# Side-Chain Choices in a Minibinder against Elongation Factor Tu

The target was elongation factor Tu, the protein that carries aminoacyl-tRNA to the ribosome in bacteria; the chain used here may be only one domain of it.

Target sequence: MRDPDVEAIFKFIKPEDGGRKLCVSGYRPAHKVCENYLTTGIHHYYDKDIVYPGEFIWGTITFITPEYYPNCLWKGKIITIQEGRKIVGYAEIVKIFNKILRSDNKTEHDNGV

The site combined strand residues (Y27, R28, A30, L38, T39, T40, I42, Q82, E83, K86 and V88) with loop residues (P15 to L22, P29, I64, G84 and R85). It was crowded with charge. R20, K21, R28, R85 and K86 were basic, E16, D17 and E83 were acidic, and A30, L38, I42 and I64 offered smaller greasy patches.

The binder was an 87-residue minibinder.

Starting sequence: MTLEEAKEKAKEIAKNLTIEKAIELHKEGKLDYNLYDDFDDVYEDEDGEEIEVKAGDYIYANMELENTHYAQFLVLSDGSAYVLFVN

Predicted starting complex, target first:
Amino acid sequence: MRDPDVEAIFKFIKPEDGGRKLCVSGYRPAHKVCENYLTTGIHHYYDKDIVYPGEFIWGTITFITPEYYPNCLWKGKIITIQEGRKIVGYAEIVKIFNKILRSDNKTEHDNGV
Amino acid sequence: MTLEEAKEKAKEIAKNLTIEKAIELHKEGKLDYNLYDDFDDVYEDEDGEEIEVKAGDYIYANMELENTHYAQFLVLSDGSAYVLFVN
Repeated sequence: MRDPDVEAIFKFIKPEDGGRKLCVSGYRPAHKVCENYLTTGIHHYYDKDIVYPGEFIWGTITFITPEYYPNCLWKGKIITIQEGRKIVGYAEIVKIFNKILRSDNKTEHDNGV
Repeated sequence: MTLEEAKEKAKEIAKNLTIEKAIELHKEGKLDYNLYDDFDDVYEDEDGEEIEVKAGDYIYANMELENTHYAQFLVLSDGSAYVLFVN
């Protein structure tokens, strides 16, 4: 598996609200990375073998085809975590390692103004 | 492989994808799955058809296709499977 594309904070919907009971690293859900585009990304969760809904979970996502949706992500963007059309959680982008994904139009400031 | 070829492949895989086969593929490192045993639900396949499922009678599975695409499946204990999403 290649290097991760982003670091994210994951928040999963609780099972009583229709979400997952648990997740383990290697989970490969769909994400809505831009308007009308769902794509598979592979999760890795820091410091835990099993993660549960209702917690802030830090980790990474490695997308399968980042070159197909360039310039879609920025720090602070919230993307969905989906099983088909069913939303089971959300991921907040906190760092973008793969520059092809970084939106220049959404960057707050490159030069500090 | 093109996205359309991947979708066609996924539909072919779903024709014979059972929970038992999914477990076999998982042991071979070819498929990842999660069992939902706490609630009934309704899913939609990629064509918009509704799929009603009962707690403990289905799994959500995903599979890599030729290192370029991924397919998501809903696999039922009755021997049927449905393509939820292909990328």

Every structure and every outcome below was computed, not measured in an experiment. The starting design's placement on the target was too uncertain for its contacts to be read. Each variant was compared with the working design, meaning the best one so far.

## 1. Y43→E and L84→Q

These mutations put an acid in place of an aromatic in strand 2 and a polar amide in place of leucine in strand 6. The variant was built from the working design and was predicted to be the weaker binder toward the target. Neither model gave a placement firm enough to show why. Both changes gave up hydrophobic surface, which may have mattered, but their effects cannot be separated. Y43 and L84 stayed.

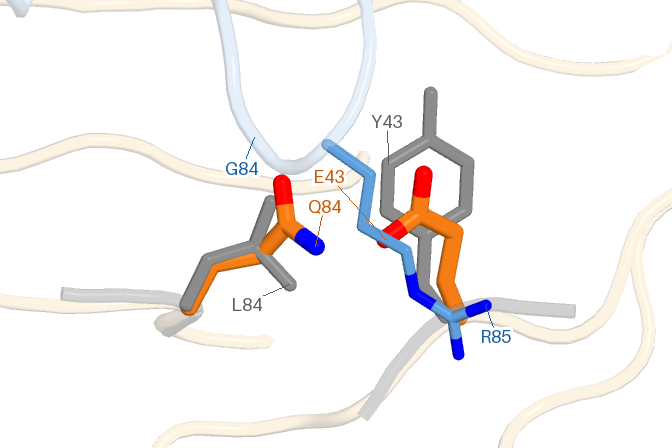
Close-up of Y43→E and L84→Q near the target's G84 and R85, with the old side chains gray, the new ones orange and the target's residues blue. Here and below, any dashes link polar atoms that lie close in one sampled model; a bond that most other predictions lack is treated as absent in the text.

## 2. Y43→N and N87→L

Position 43 changed again, this time to a small amide, while N87 in strand 6 became a greasy leucine. Together the mutations appeared detrimental to predicted binding. Contacts were again unreadable. The pair removed an aromatic ring at one position and an amide at the other, and either loss could have contributed. The working design was unchanged.

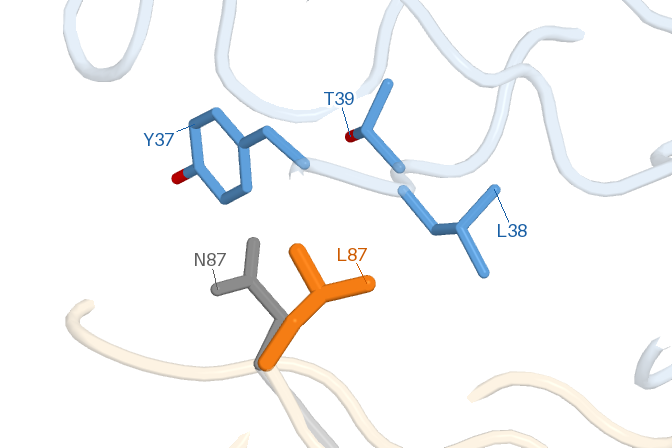
Close-up of N87→L near the target's Y37, L38 and T39.

## 3. N34→M and Y43→N

Y43→N returned, now paired with N34→M in strand 1, which exchanged an amide for a longer, hydrophobic side chain. Under this variant, interaction with the target was predicted to be disfavoured. Y43→N had now been in two weaker pairs, but never alone, so the blame remained shared. No reliable contacts were available to settle it, and both original residues were kept.

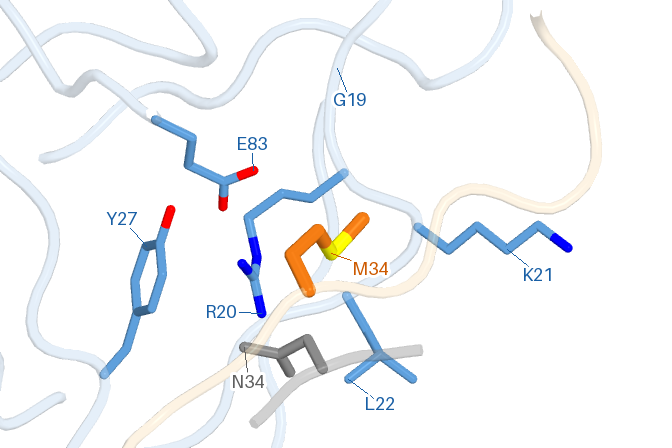
Close-up of N34→M near the target's G19, R20, K21, L22, Y27 and E83.

## 4. F39→M and L84→K

F39, in a loop, became the flexible, non-aromatic methionine, and L84 in strand 6 became a positively charged lysine. Built from the working design, this variant was modelled as the weaker binder. The new lysine may have been unwelcome beside a site already rich in basic residues, though the uncertain placement could not confirm that. Neither mutation was carried forward.

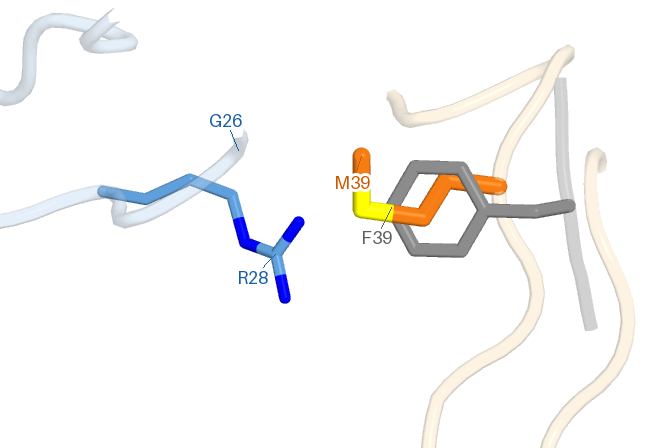
Close-up of F39→M near the target's G26 and R28.

## 5. Y70→F

This single mutation in strand 5 removed only the tyrosine's hydroxyl and kept the ring. It appeared inconsequential for predicted binding. Since nothing else changed, the result suggested that the ring mattered more than the hydroxyl at this position, or that neither mattered much; the model showed no dependable contacts to decide between them. Y70 was retained.

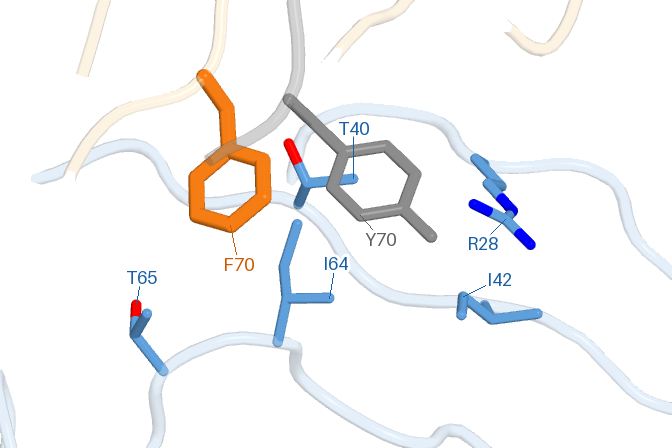
Close-up of Y70→F near the target's R28, T40, I42, I64 and T65.

## 6. E44→Q and D45→E

Two neighbours in strand 2 changed: E44 lost its charge but kept its size, and D45 kept its charge but grew longer. Interaction with the target was predicted to be essentially unaffected. The two swaps were both conservative in shape, which may be why little moved, although opposing small effects could also have cancelled. The working design kept E44 and D45.

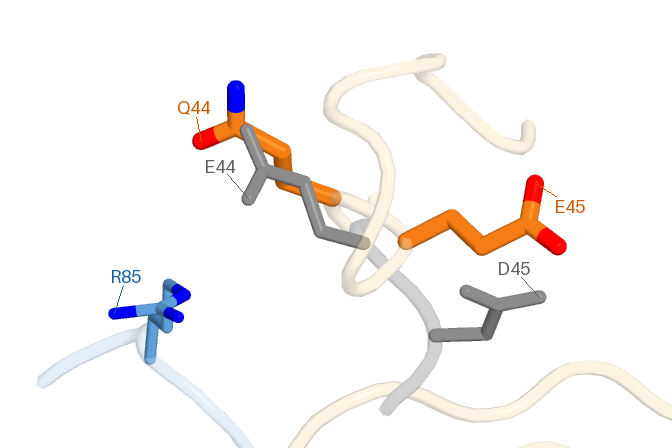
Close-up of E44→Q and D45→E near the target's R85.

## 7. E44→K and N62→K

Position 44 now took a full charge reversal, and N62 in strand 4 also became lysine. The variant built from the working design was predicted to be the weaker binder. Two added positive charges facing a site with several arginines and lysines offered a plausible reason, namely repulsion, but the contacts could not be read and the mutations were not tested apart. Both were dropped.

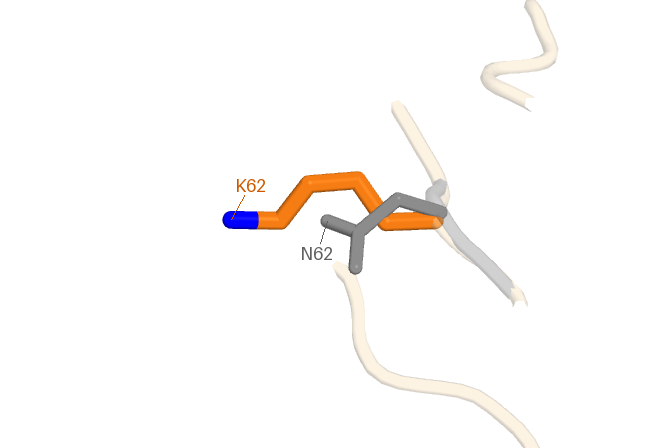
Close-up of N62→K, with no target residue near enough to be drawn.

## 8. N87→T

N87 in strand 6 became threonine, which is also polar but lacks the amide. The mutation appeared detrimental to predicted binding. Here the change stood alone, so the cost belonged to this position: a hydroxyl did not replace the amide. The uncertain placement left open which target residue was involved. N87 remained.

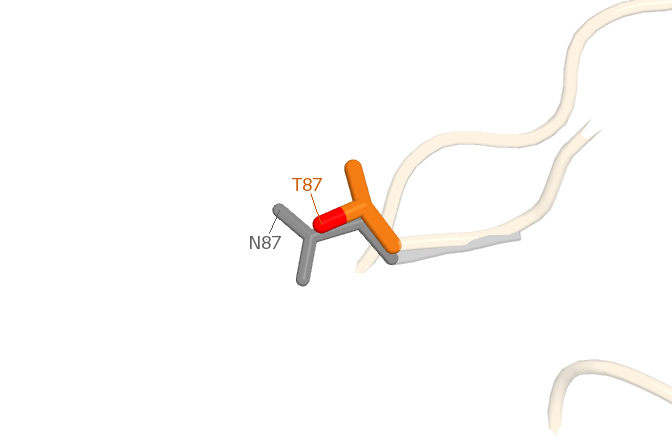
Close-up of N87→T, with no target residue near enough to be drawn.

## 9. Y60→V

In strand 4, the large aromatic Y60 gave way to the compact, branched valine. Under this variant, interaction with the target was predicted to be strongly favoured. The placement also became clear enough to read, with V60 resting against the target's E83. The smaller side chain may have let the two surfaces settle closer. V60 joined the working design, and from here its contacts could be compared.

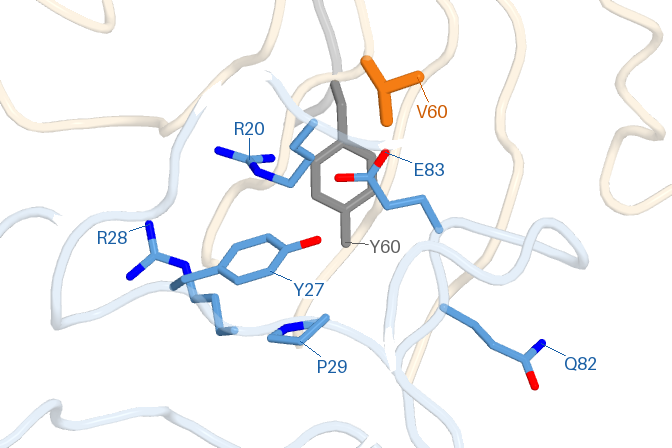
Close-up of Y60→V near the target's R20, Y27, R28, P29, Q82 and E83.

## 10. D38→Y and Y58→I

A loop aspartate became a bulky tyrosine, and Y58 in strand 4 became isoleucine. This variant of the working design was predicted to be by far the weaker binder. D38 had lain against the target's P15 and E16, and Y58 had brushed K86; neither replacement held a steady contact. D32 switched its salt bridge from R20 to R28, and N34 lost its hydrogen bond to the backbone of K21. The larger side chain at 38 may have been hard to fit. Both mutations were rejected.

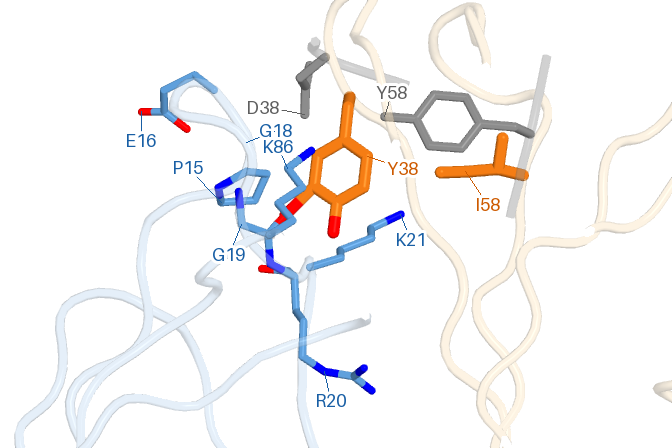
Close-up of D38→Y and Y58→I near the target's P15, E16, G18, G19, R20, K21 and K86.

## 11. D37→N and E64→K

D37, in the loop, lost its charge, and E64 in strand 4 had its charge reversed. Together the mutations appeared severely detrimental to predicted binding. D37 had formed a salt bridge with the target's K21, while E64 had sat loosely near R28. After the change the placement was no longer reliable. Losing acids opposite basic residues probably hurt, though the share of each is unknown. The original pair stayed.

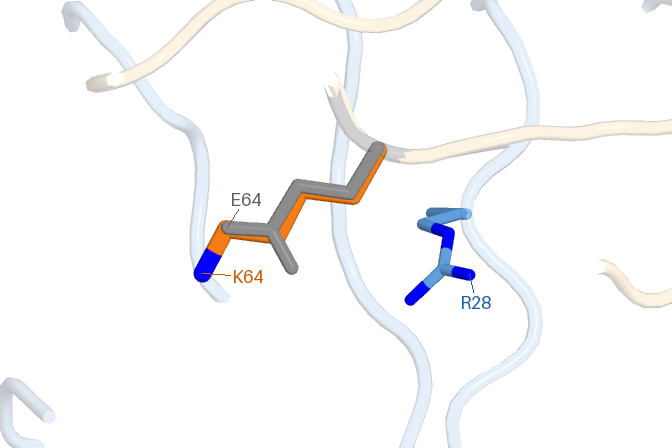
Close-up of E64→K near the target's R28.

## 12. D41→E

This strand 2 mutation kept the acid and lengthened its side chain. Interaction with the target was predicted to be disfavoured. D41 had formed a salt bridge with the target's K86, whereas E41 only grazed that lysine. Charge alone was evidently not enough here; the added length seemed to disturb the pairing in this context. The working design kept D41.

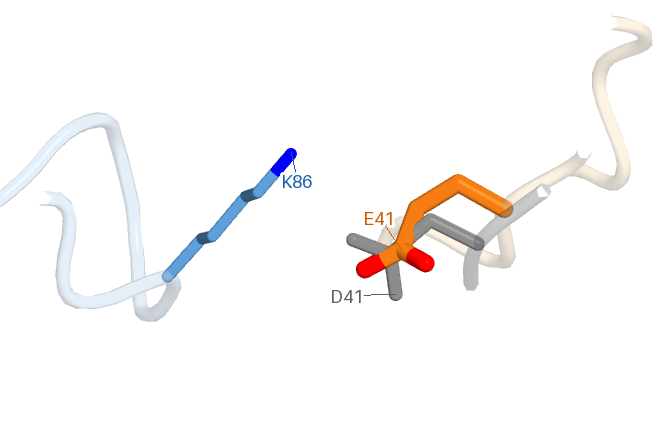
Close-up of D41→E near the target's K86.

## 13. Y58→W and N62→A

Two strand 4 residues changed, Y58 to a larger aromatic and N62 to a small, nonpolar alanine. The variant built from the working design was predicted to be much the weaker binder. Y58's light contact with K86 disappeared, and N62's loose contacts with five target residues shrank to one, R28. D38 gained a salt bridge with K21, but D32 lost its own with R20. The loss of N62's polar amide may have contributed. Neither mutation was kept.

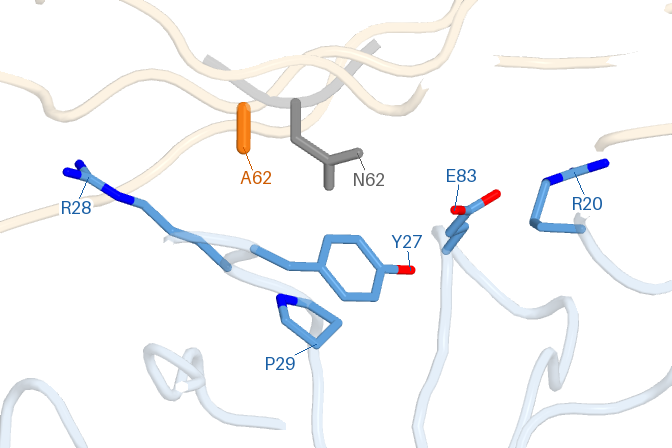
Close-up of N62→A near the target's R20, Y27, R28, P29 and E83.

## 14. F39→E and F85→L

Two phenylalanines were replaced, F39 in the loop by an acid and F85 in strand 6 by the smaller leucine. The pair appeared detrimental to predicted binding. F39 had lain across the target's E16, D17 and G18, but E39 made only slight contact with E16, where like charges would be expected to repel. L85 held A30 and L38 more loosely than F85 had, and N87 lost its hydrogen bond to T39. Both phenylalanines were retained.

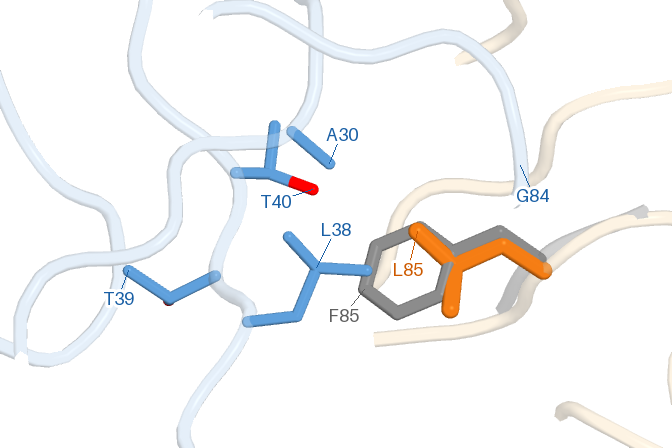
Close-up of F85→L near the target's A30, L38, T39, T40 and G84.

## 15. F39→N and N62→Y

The loop phenylalanine became a small amide, and N62 in strand 4 became a bulky aromatic. Under this variant, interaction with the target was predicted to be strongly disfavoured. F39's contacts with E16, D17 and G18, and N62's looser ones around R28 and E83, could no longer be traced because the placement became unreliable. Lost aromatic surface at 39 and added bulk at 62 were both possible causes. The working design was unchanged.

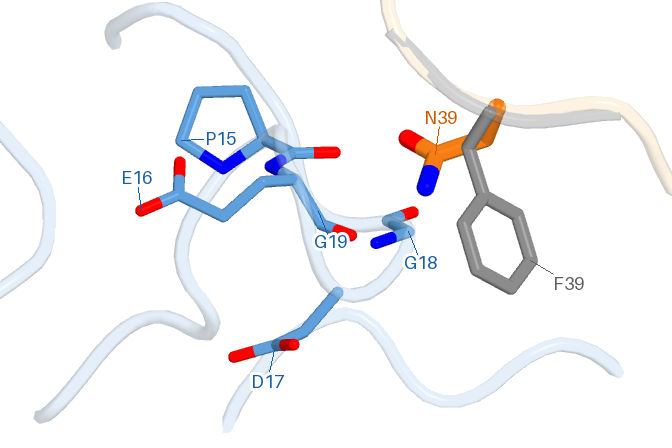
Close-up of F39→N near the target's P15, E16, D17, G18 and G19.

## 16. Q72→M and L84→F

In strand 5, the amide Q72 became methionine; in strand 6, L84 became phenylalanine. This variant of the working design was predicted to be far the weaker binder. Q72 had hydrogen-bonded to the backbone of the target's Q82 and G84, which methionine's side chain could not replace. F84 actually gained contact with E83 and G84, yet Y43 lost K86 and E44 lost R85. More surface contact did not rescue the pair, and both mutations were discarded.

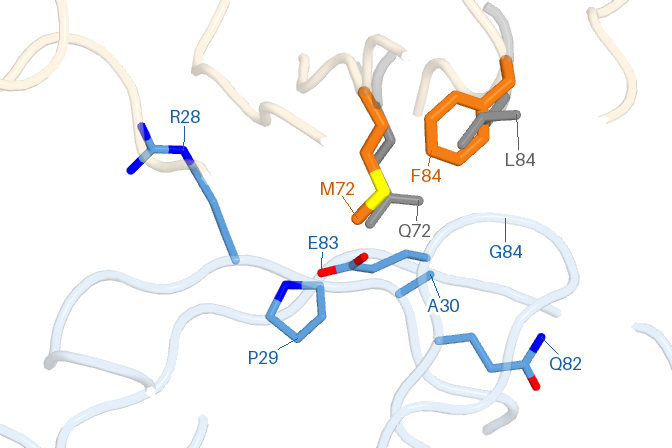
Close-up of Q72→M and L84→F near the target's R28, P29, A30, Q82, E83 and G84.

## 17. D38→N and T68→S

Loop residue D38 became its uncharged near-twin, and T68, in another loop, became the slightly smaller serine. The pair appeared beneficial to predicted binding. N38 kept D38's contacts with the target's P15 and E16, and S68 still touched I64 only lightly. Removing a negative charge beside E16 may have eased repulsion, although the contributions were not separated. N38 and S68 entered the working design.

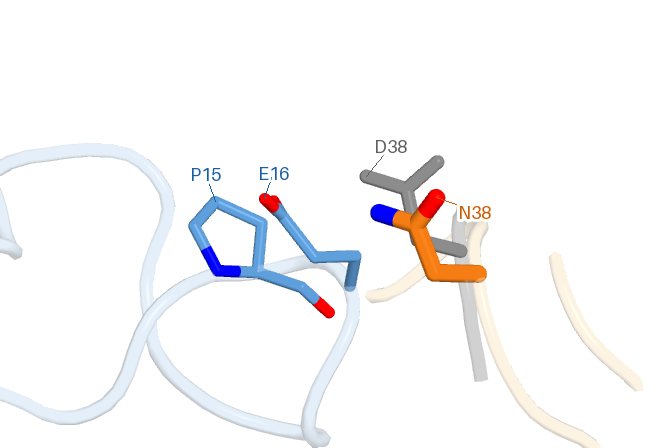
Close-up of D38→N near the target's P15 and E16.

## 18. D32→Q and N38→I

D32 in strand 1 lost its charge, and the newly adopted N38 became the hydrophobic isoleucine. Interaction with the target was predicted to be strongly disfavoured. D32's salt bridge with R20 gave way to a faint contact with R28, and I38 had no steady partner where N38 had met P15 and E16. F85 and N87 gained contact with T39, without offsetting the losses. The missing charge pair was a likely factor. D32 and N38 stayed.

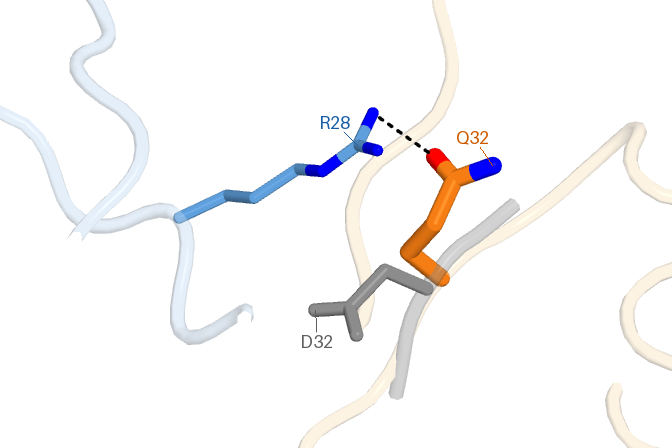
Close-up of D32→Q near the target's R28.

## 19. D41→E and Y43→W

D41→E returned, now alongside Y43→W, which enlarged the neighbouring aromatic in strand 2. Built from the working design, this variant was predicted to be the stronger binder. E41 kept the salt bridge with the target's K86 this time. W43 gave up Y43's hydrogen bond to K86 but lay against both E83 and K86, and N62 gained a hydrogen bond to E83. The broader aromatic surface may have helped. Both mutations were carried forward.

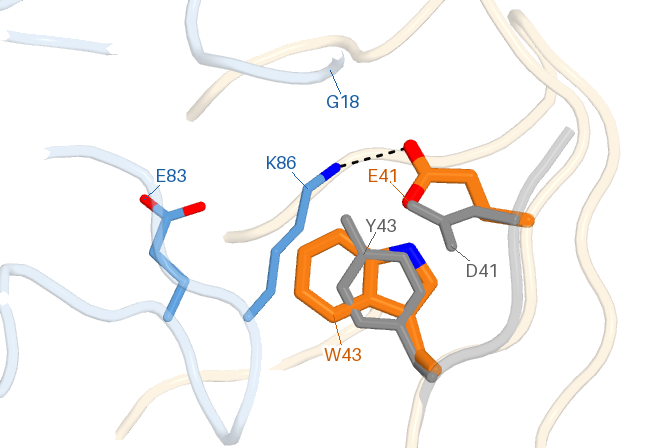
Close-up of Y43→W and D41→E near the target's G18, E83 and K86.

## The final design and what this target wants

The last variant was the best overall, and was predicted to be far stronger than the start. It carried Y60→V, D38→N, T68→S, D41→E and Y43→W.

Final sequence: MTLEEAKEKAKEIAKNLTIEKAIELHKEGKLDYNLYDNFDEVWEDEDGEEIEVKAGDYIVANMELENSHYAQFLVLSDGSAYVLFVN

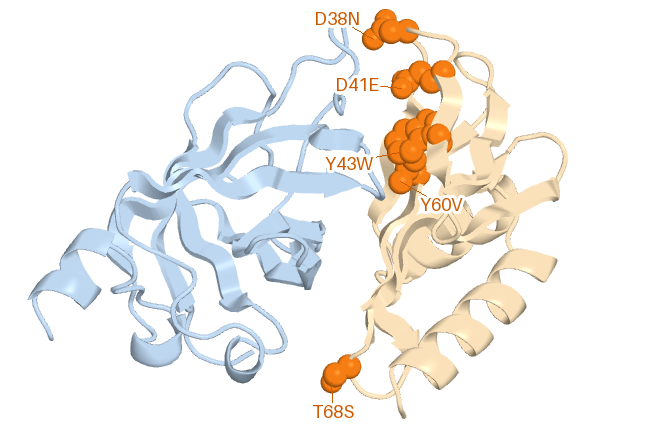
The whole final complex, with the target pale blue, the binder pale orange and the side chains that differ from the start shown as orange spheres.

The predictions favored acids set against the target's basic residues: D32 with R20, D37 with K21, E41 with K86 and E64 with R28. Removing or reversing charge at 32, 37 or 64 accompanied large predicted losses, always in pairs. Position 41 needed more than charge, since glutamate looked worse alone but worked beside W43.

Amides suited the polar spots. N34 reached the backbone of K21, N38 that of P15, Q72 that of Q82 and G84, and N87 both T39 and the backbone of T40. Only N87 was tested alone, where threonine fell short. N62 bonded to E83, and lysine, alanine and tyrosine there all belonged to weaker pairs.

Aromatics were favored at 39, 43 and 85, against E16 to G18, E83 with K86, and A30 with L38 respectively. The ring at 70 lay near R28, T40 and I64, and its hydroxyl looked dispensable. At 60, compact valine was clearly preferred to tyrosine.

The things to avoid are extra positive charge facing the basic patches, an acid at 39 beside E16 and D17, and bulky or greasy side chains at 38. Most of these warnings come from paired mutations, so they are best treated as leads to test one at a time.